# Reading a nanobody interface on an S4 domain protein

The starting design was a 116-residue nanobody modelled across helices, strands and loops of an RNA-binding S4 domain-containing protein from Eubacteriales Family XIII. Incertae Sedis.

Target sequence: MDKQQLLSGRVSDLSRQCWNGDYLTHTNFLSASELADFFQMAGHQHSPGLSTFNGTPYVVYGGRSNFDRGIVFFLPSYMTASQLISDEASGQGEIQLVLAEPVNSKYADPLTHRDYLGAMMNLGIERNLIGDILVDSETGRACIFCTGEGSRVIAGELVQVKHTTIKCRIIPPDQCDIAESTRKITGTVASLRLDSILTTVWNMSRGKAQALIQGEKVTVNGRLITSSSFEPGENDRISVRGFGKFVFLGVEGSTRKGRLKVIISLFI

Starting nanobody: QLQLVESGGGLVQAGGSLRLSCTASGSFFVMGWFRQGPGKEREFVAYIILFLNLTYYADSVKGRFTISRDNAKNTLYLQMNSLKSEDTAVYYCAASFAFGLFMDVWGKGTRVTVSS

Backbone model:
Amino acid sequence: MDKQQLLSGRVSDLSRQCWNGDYLTHTNFLSASELADFFQMAGHQHSPGLSTFNGTPYVVYGGRSNFDRGIVFFLPSYMTASQLISDEASGQGEIQLVLAEPVNSKYADPLTHRDYLGAMMNLGIERNLIGDILVDSETGRACIFCTGEGSRVIAGELVQVKHTTIKCRIIPPDQCDIAESTRKITGTVASLRLDSILTTVWNMSRGKAQALIQGEKVTVNGRLITSSSFEPGENDRISVRGFGKFVFLGVEGSTRKGRLKVIISLFI
Amino acid sequence: QLQLVESGGGLVQAGGSLRLSCTASGSFFVMGWFRQGPGKEREFVAYIILFLNLTYYADSVKGRFTISRDNAKNTLYLQMNSLKSEDTAVYYCAASFAFGLFMDVWGKGTRVTVSS
């Protein structure tokens, strides 16, 4: 059974359980590609109001205003969307926030999102218990959105990232004080091919970029793209396994030889 | 900083085009456009799920209107082409921190009048 079939089965069961039992049900954290699949399956209401999946109202939320990983919540008759978001943001729901920080920030390694995620994966923590991870590159502090189960495991077991000793505490999601960091990249390409843009972002060979795309390592707006000649649109989000993610901001102009000047916002 | 400021409304002849802008003071999961015509209830026009760049349109505007975003300016656009008298309304920019809510933040609106 492929990933899309498993997701379809899971959300169908959860929505039915909520409808029949009149109680809140929800997924764990879904990736961007899983969220894209869910929205495709659910369809979108063209009327203002409550979104439904097979007749059951739902909300998608990740604990912060601009999340990349989120939970689908199916709402019972007695719960409003506003009540759900209020509970989740204040730490009274399923989403919790772990504040992880070096014990001695003066001597801490330069810690990244990748370092924190790798440490948690090495502890055997399931990825679907973990939402967005925000890291302050100056201090090495991280805000880790997670499920209630995830928060207890992380707070109890995450004591080291790279060579840096870490202390953790659970705080309400609305107390997150770390913002996402990005770096602007400019470059020139002969055409707006996905493989050309990847070589610009990470300074890799064209062959390596093509291998990543054809090897199913690249998503655009949560959807798998295997065509090296795919042309990203303005504001498309591109994710490359093992490298990171960026937003293609568009074309700012051309050079004298007609090459396109591209602008990219890389998440760091 | 939960502020949305619309601009670009005005008077336009049927068949014409107009572009609305909405500048946001904060970050959101979804942004969109709604409208309210004379004596009518507010209705959905279009929205975009920002991190997926995923757009949806009401059937009455599909093919004629385009929603887009300029991330650098934190600005949402609504390009309206082939305008009809039925498109006459106050257009509202709206945004939310989650999908499934009926928008958390609303702009004050910008008036569009399509003359025959």

Numbering runs sequentially along each chain, without an antibody scheme. Every structure and binding outcome here was computed, not measured.

Binder Phe29, Ile49, Leu52 and Phe99 gathered around target Phe39. Backbone hydrogen bonds joined binder Phe29 to target Ser65 and binder Phe99 to target Val60. Binder Phe51 lay against target Ala32, Leu35, Asp68 and Arg237, while binder Tyr47 and Tyr56 met target His44.

All substitutions were in the binder. Each mutant was built on, and compared with, the best design so far, called the reference.

## Beside target Ser65

Changing Phe28 to Ala was predicted to improve binding. Both residues only grazed target Ser65 and Asn66, and binder Ser27 lost a backbone hydrogen bond to that serine. The ring seemed dispensable, although the contacts did not explain the gain. This mutant became the reference.

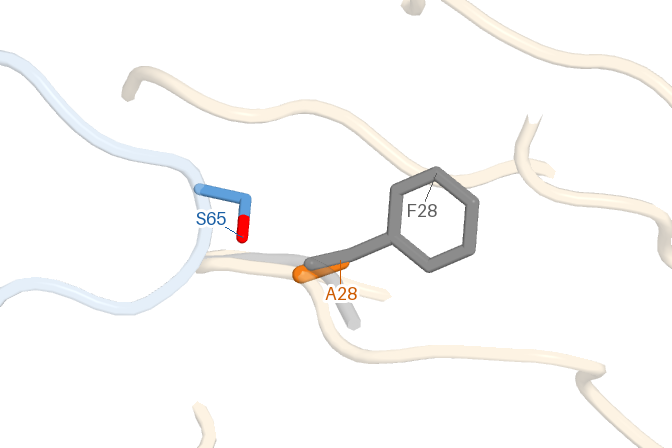
Phe28 to Ala near target Ser65, with the old side chain gray, the new one orange and the target residue blue. The close-ups each come from a single predicted structure, whose polar contacts are dashed; the discussion ignores those that don't recur across predictions.

## Around the target's His44 loop

In the mutant combining Tyr47 to Asn with Gly100 to Thr, the binder's predicted hold was far weaker. Tyr47 had rested on target His46, whereas the shorter Asn found no lasting partner. Gly100 had only skimmed the target; Thr reached target Ala81, while binder Phe102 lost its packing on target Ala81 and Ile85. The branched Thr may have displaced that ring, but neither substitution was tested alone, and both were dropped.

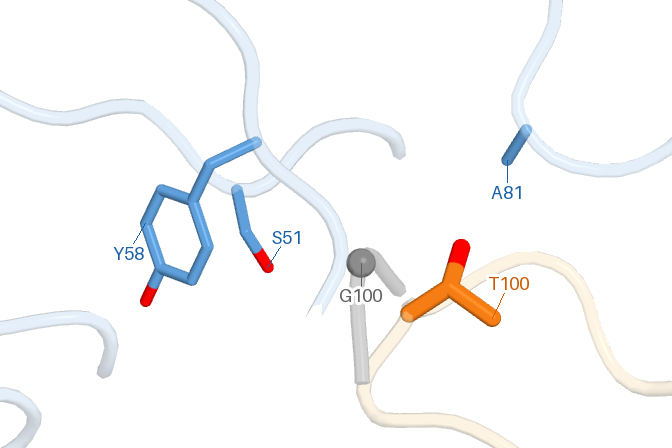
Gly100 to Thr, with target Ser51, Tyr58 and Ala81.

The complex with the Tyr56 to Arg mutant was computed to be about as tight as the reference, which stayed in place. Arg preserved the packing on target His44 and added a hydrogen bond to it. Its long chain and flat, polar tip plausibly stood in for the tyrosine ring.

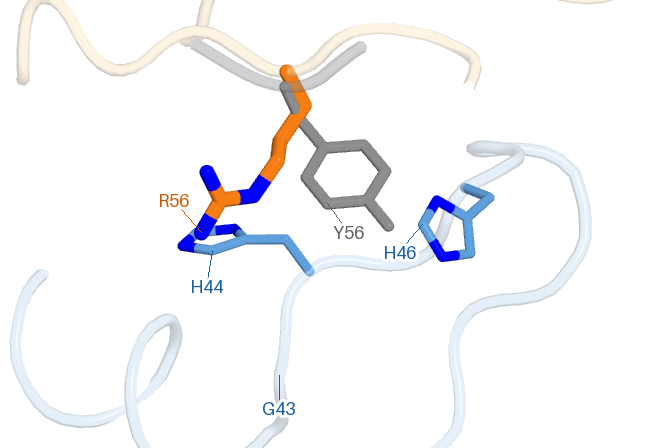
Tyr56 to Arg, with target Gly43, His44 and His46.

Carrying Tyr56 to Leu, the binder formed a weaker predicted interaction than the reference. Leu lost the packing on target His44 and merely brushed target Gln45. Binder Leu54 gained contact with target Phe39, apparently too little compensation, so Tyr56 stayed.

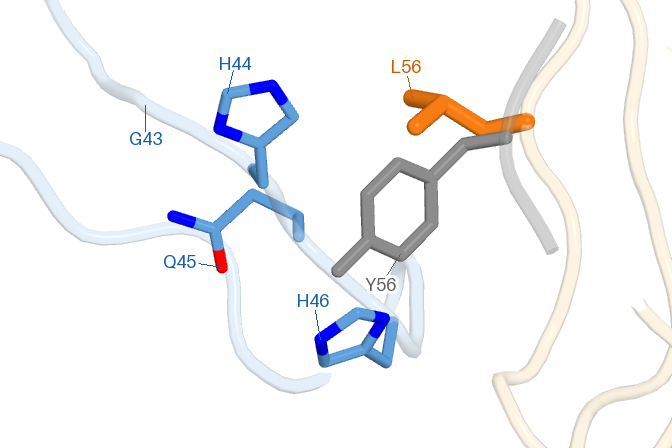
Tyr56 to Leu, with target His44, Gln45 and His46.

## Along the target's Ser65 to Asp68 loop

Replacing Phe51 with Asn and Gly100 with Ser was expected to strengthen binding, and both were carried forward. Phe51 had touched target Ala32 and Leu35, but also held a nonpolar ring against the charged Asp68 and Arg237. Asn instead hydrogen-bonded to target Asn66, Asp68 and Arg237 and to the backbone of Phe67. An amide both donates and accepts hydrogen bonds, which probably suited this polar patch. Ser100 made only glancing contacts, though its share of the gain could not be separated.

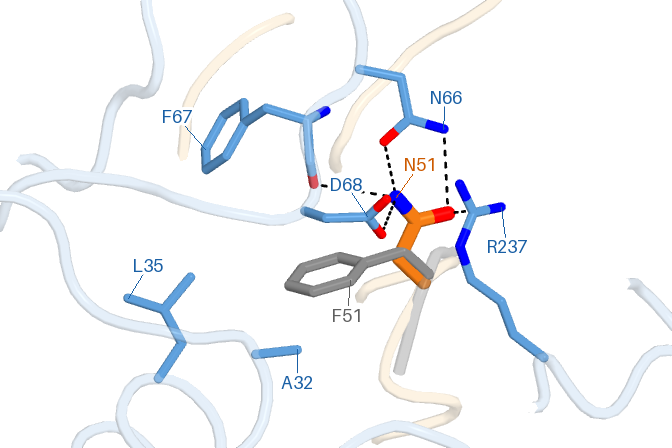
Phe51 to Asn, with target Ala32, Leu35, Asn66, Phe67, Asp68 and Arg237.

In the Phe97 to Ile mutant, the modelled grip was far weaker. Phe had lain against target Ser65, whereas Ile made no stable contact. The binder shifted, losing hydrogen bonds from its Ser27 and Phe29 to target Ser65 and from its Asn51 to target Asn66. Ile branches close to the backbone and may have fitted poorly here.

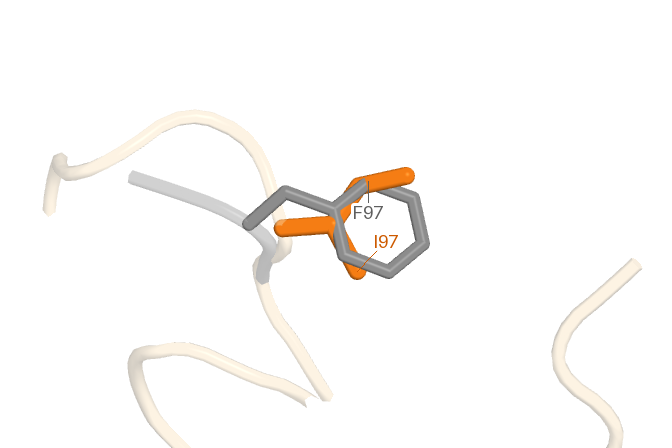
Phe97 to Ile, with the old binder overlaid on the new pose and no target residue near enough to draw.

With Tyr47 to Leu and Phe97 to Ser together, the complex was predicted to be about as tight as the reference. Leu47 gave up the hydrogen bond and packing with target His44, and binder Tyr56 also lost its packing there. Ser97, unlike Ile, stayed against target Ser65. This suggested that neither position strictly needed a ring, although the reference remained unchanged.

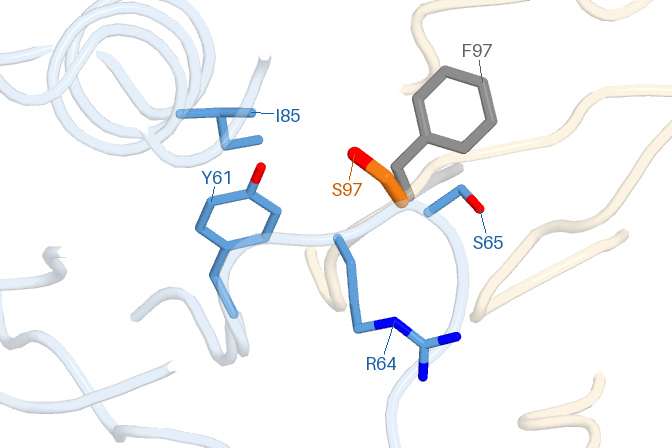
Phe97 to Ser, with target Tyr61, Arg64, Ser65 and Ile85.

Bearing Asn51 to Thr and Leu54 to Ile, the binder made a weaker computed interaction. Thr51 retained hydrogen bonds with the target's Phe67 backbone and, through its own backbone, Arg237, but lacked those to Asn66 and Asp68. Ile54 lay on target Ala36, where Leu had met Phe39. Either the thinner polar network or the altered packing could have been responsible.

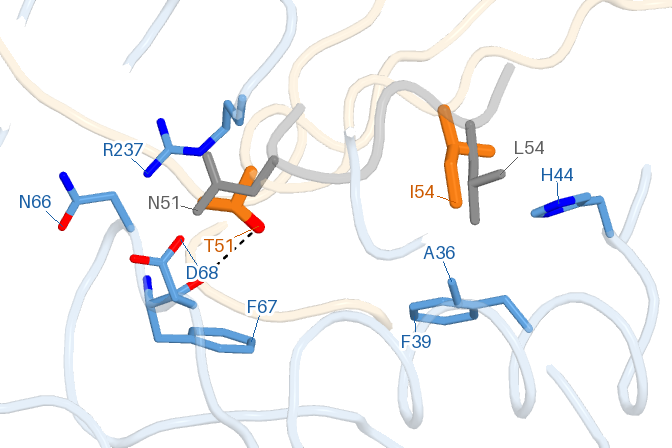
Asn51 to Thr and Leu54 to Ile, with target Ala36, Phe39, Asn66, Phe67, Asp68 and Arg237.

Pairing Asn51 to Thr with Leu52 to Phe was predicted to compromise binding severely. Thr again lacked the hydrogen bonds to target Asn66 and Asp68, and now only rested against Arg237. Phe52 touched the same target residues as Leu: Ala32, Leu35, Ala36 and Phe39. Binder Tyr47 also lost its hydrogen bond to target His44. Thr51 was the likelier cause, though never isolated, and neither mutant containing it was kept.

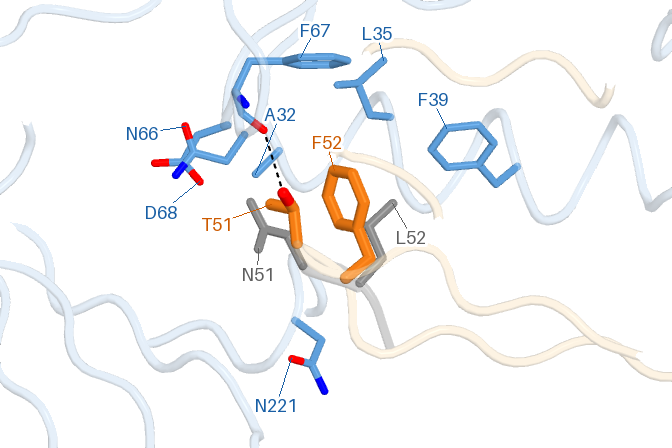
Leu52 to Phe and Asn51 to Thr, with target Ala32, Leu35, Phe39, Asn66, Phe67 and Asp68.

## Target His44 and the Val60 strand

In the Tyr56 to Val mutant, the predicted hold was weaker. Val still touched target His44, so contact alone seemed insufficient. Elsewhere, binder Asn71 and Leu101 lost packing on target Asn235 and Gly49, respectively. Together with Leu and Arg, this suggested that position 56 preferred a long side chain with a polar end.

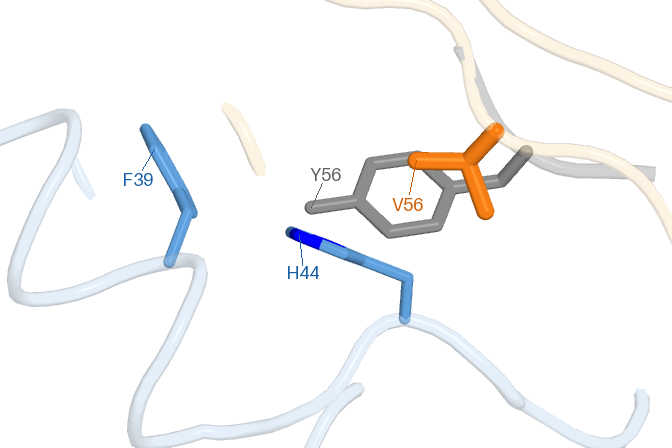
Tyr56 to Val, with target Phe39 and His44.

The complex with the Ala98 to Leu mutant was modelled as much less tight than the reference. Ala had nestled against target Tyr61 and Ile85; Leu met target Ala81, Ser82 and Ile85 in a shifted pose. The backbone bond between binder Phe29 and target Ser65 disappeared, along with nearby hydrogen bonds. The larger side chain probably pushed the binder out of register.

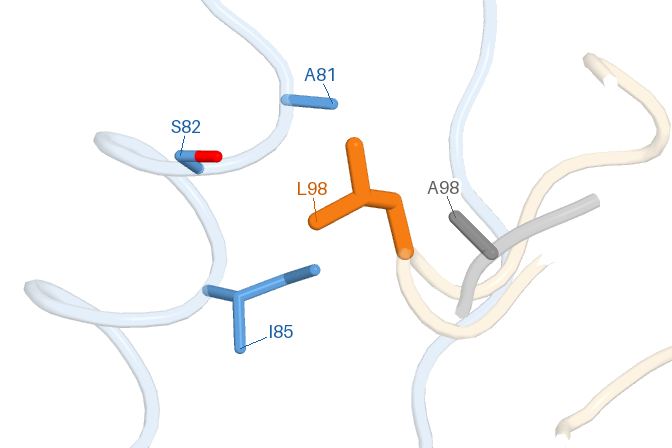
Ala98 to Leu, with target Ala81, Ser82 and Ile85 and the old binder overlaid on the new pose.

Carrying Phe99 to Arg, the binder had a far weaker predicted interaction. Phe had packed among target Phe39, Tyr58 and Val60 while pairing with the Val60 backbone. The mutant could not be placed reliably, so its contacts were unknown. Putting a charge into this largely nonpolar site was plausibly costly, and the reference stood.

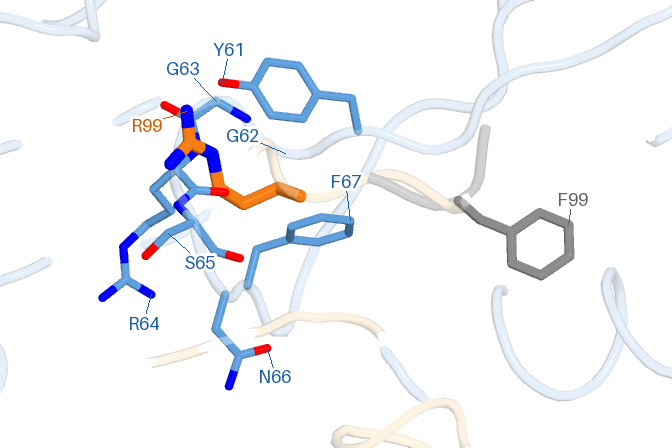
Phe99 to Arg, overlaid on the earlier design's pose, with target Tyr61 through Phe67.

## Around the target's Phe39 helix

Combining Leu52 to Phe with Leu101 to Gly was expected to improve binding, and this mutant became the reference. Phe52 kept Leu's helix contacts and also reached target Gly222. Gly101 gave up Leu's packing on target Gly49. Binder Ala28 gained a backbone hydrogen bond to target Asn66, while binder Tyr47 lost its bond to target His44. Broader aromatic packing, a more flexible loop, or both may have helped. Phe52 was evidently acceptable alongside Asn51 and Gly101.

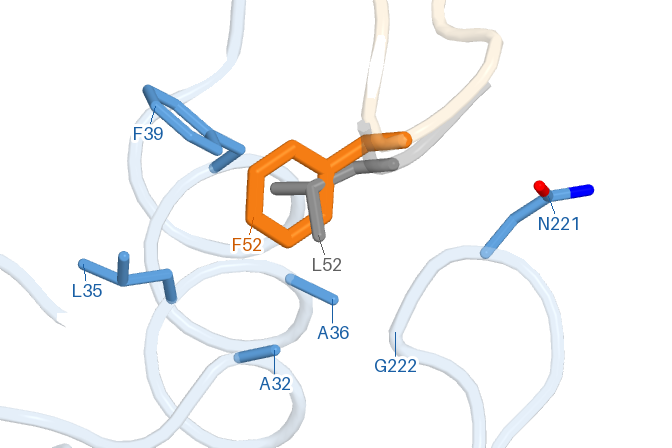
Leu52 to Phe, with target Ala32, Leu35, Ala36, Phe39, Asn221 and Gly222.

In the mutant with Phe29 to Val and Asn51 to Gln, the computed hold was far weaker. Val29 kept the backbone bond to target Ser65 and contact with Phe67, but no longer reached Phe39. Gln51 hydrogen-bonded only to target Asp68, suggesting that its extra length misplaced the amide. Either loss could have mattered, and neither substitution was retained.

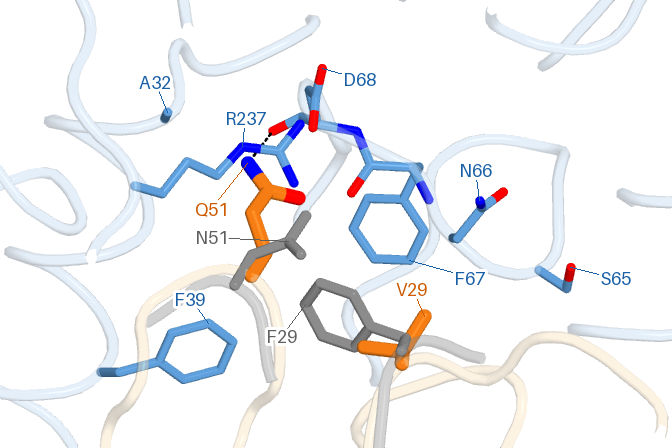
Asn51 to Gln and Phe29 to Val, with target Phe39, Ser65, Asn66, Phe67, Asp68 and Arg237.

## The interface as a whole

The best design overall carried Phe28 to Ala, Phe51 to Asn, Leu52 to Phe, Gly100 to Ser and Leu101 to Gly. It was predicted to bind far better than the start, with a confidently modelled interface.

Final nanobody: QLQLVESGGGLVQAGGSLRLSCTASGSAFVMGWFRQGPGKEREFVAYIILNFNLTYYADSVKGRFTISRDNAKNTLYLQMNSLKSEDTAVYYCAASFAFSGFMDVWGKGTRVTVSS

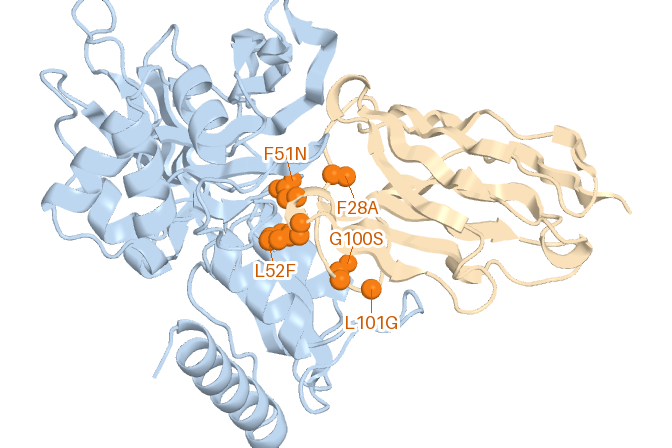
The final complex, with the target pale blue, the binder pale orange and side chains that differ from the start as orange spheres.

The predictions favored a binder that surrounded target Phe39 with nonpolar side chains, including Phe at 29, 52 and 99, and kept its backbone bonds to target Ser65 and Val60. They favored Asn at binder position 51 for the polar patch, a small Ala at 98, Tyr or Arg at 56, and Phe at 97, where Ser was tolerated alongside Leu47. They disfavored Leu or Val at 56, Ile at 97, Leu at 98 and Arg at 99. On the less direct evidence of paired substitutions, they also argued against Val at 29, Thr or Gln at 51, and Asn47 with Thr100.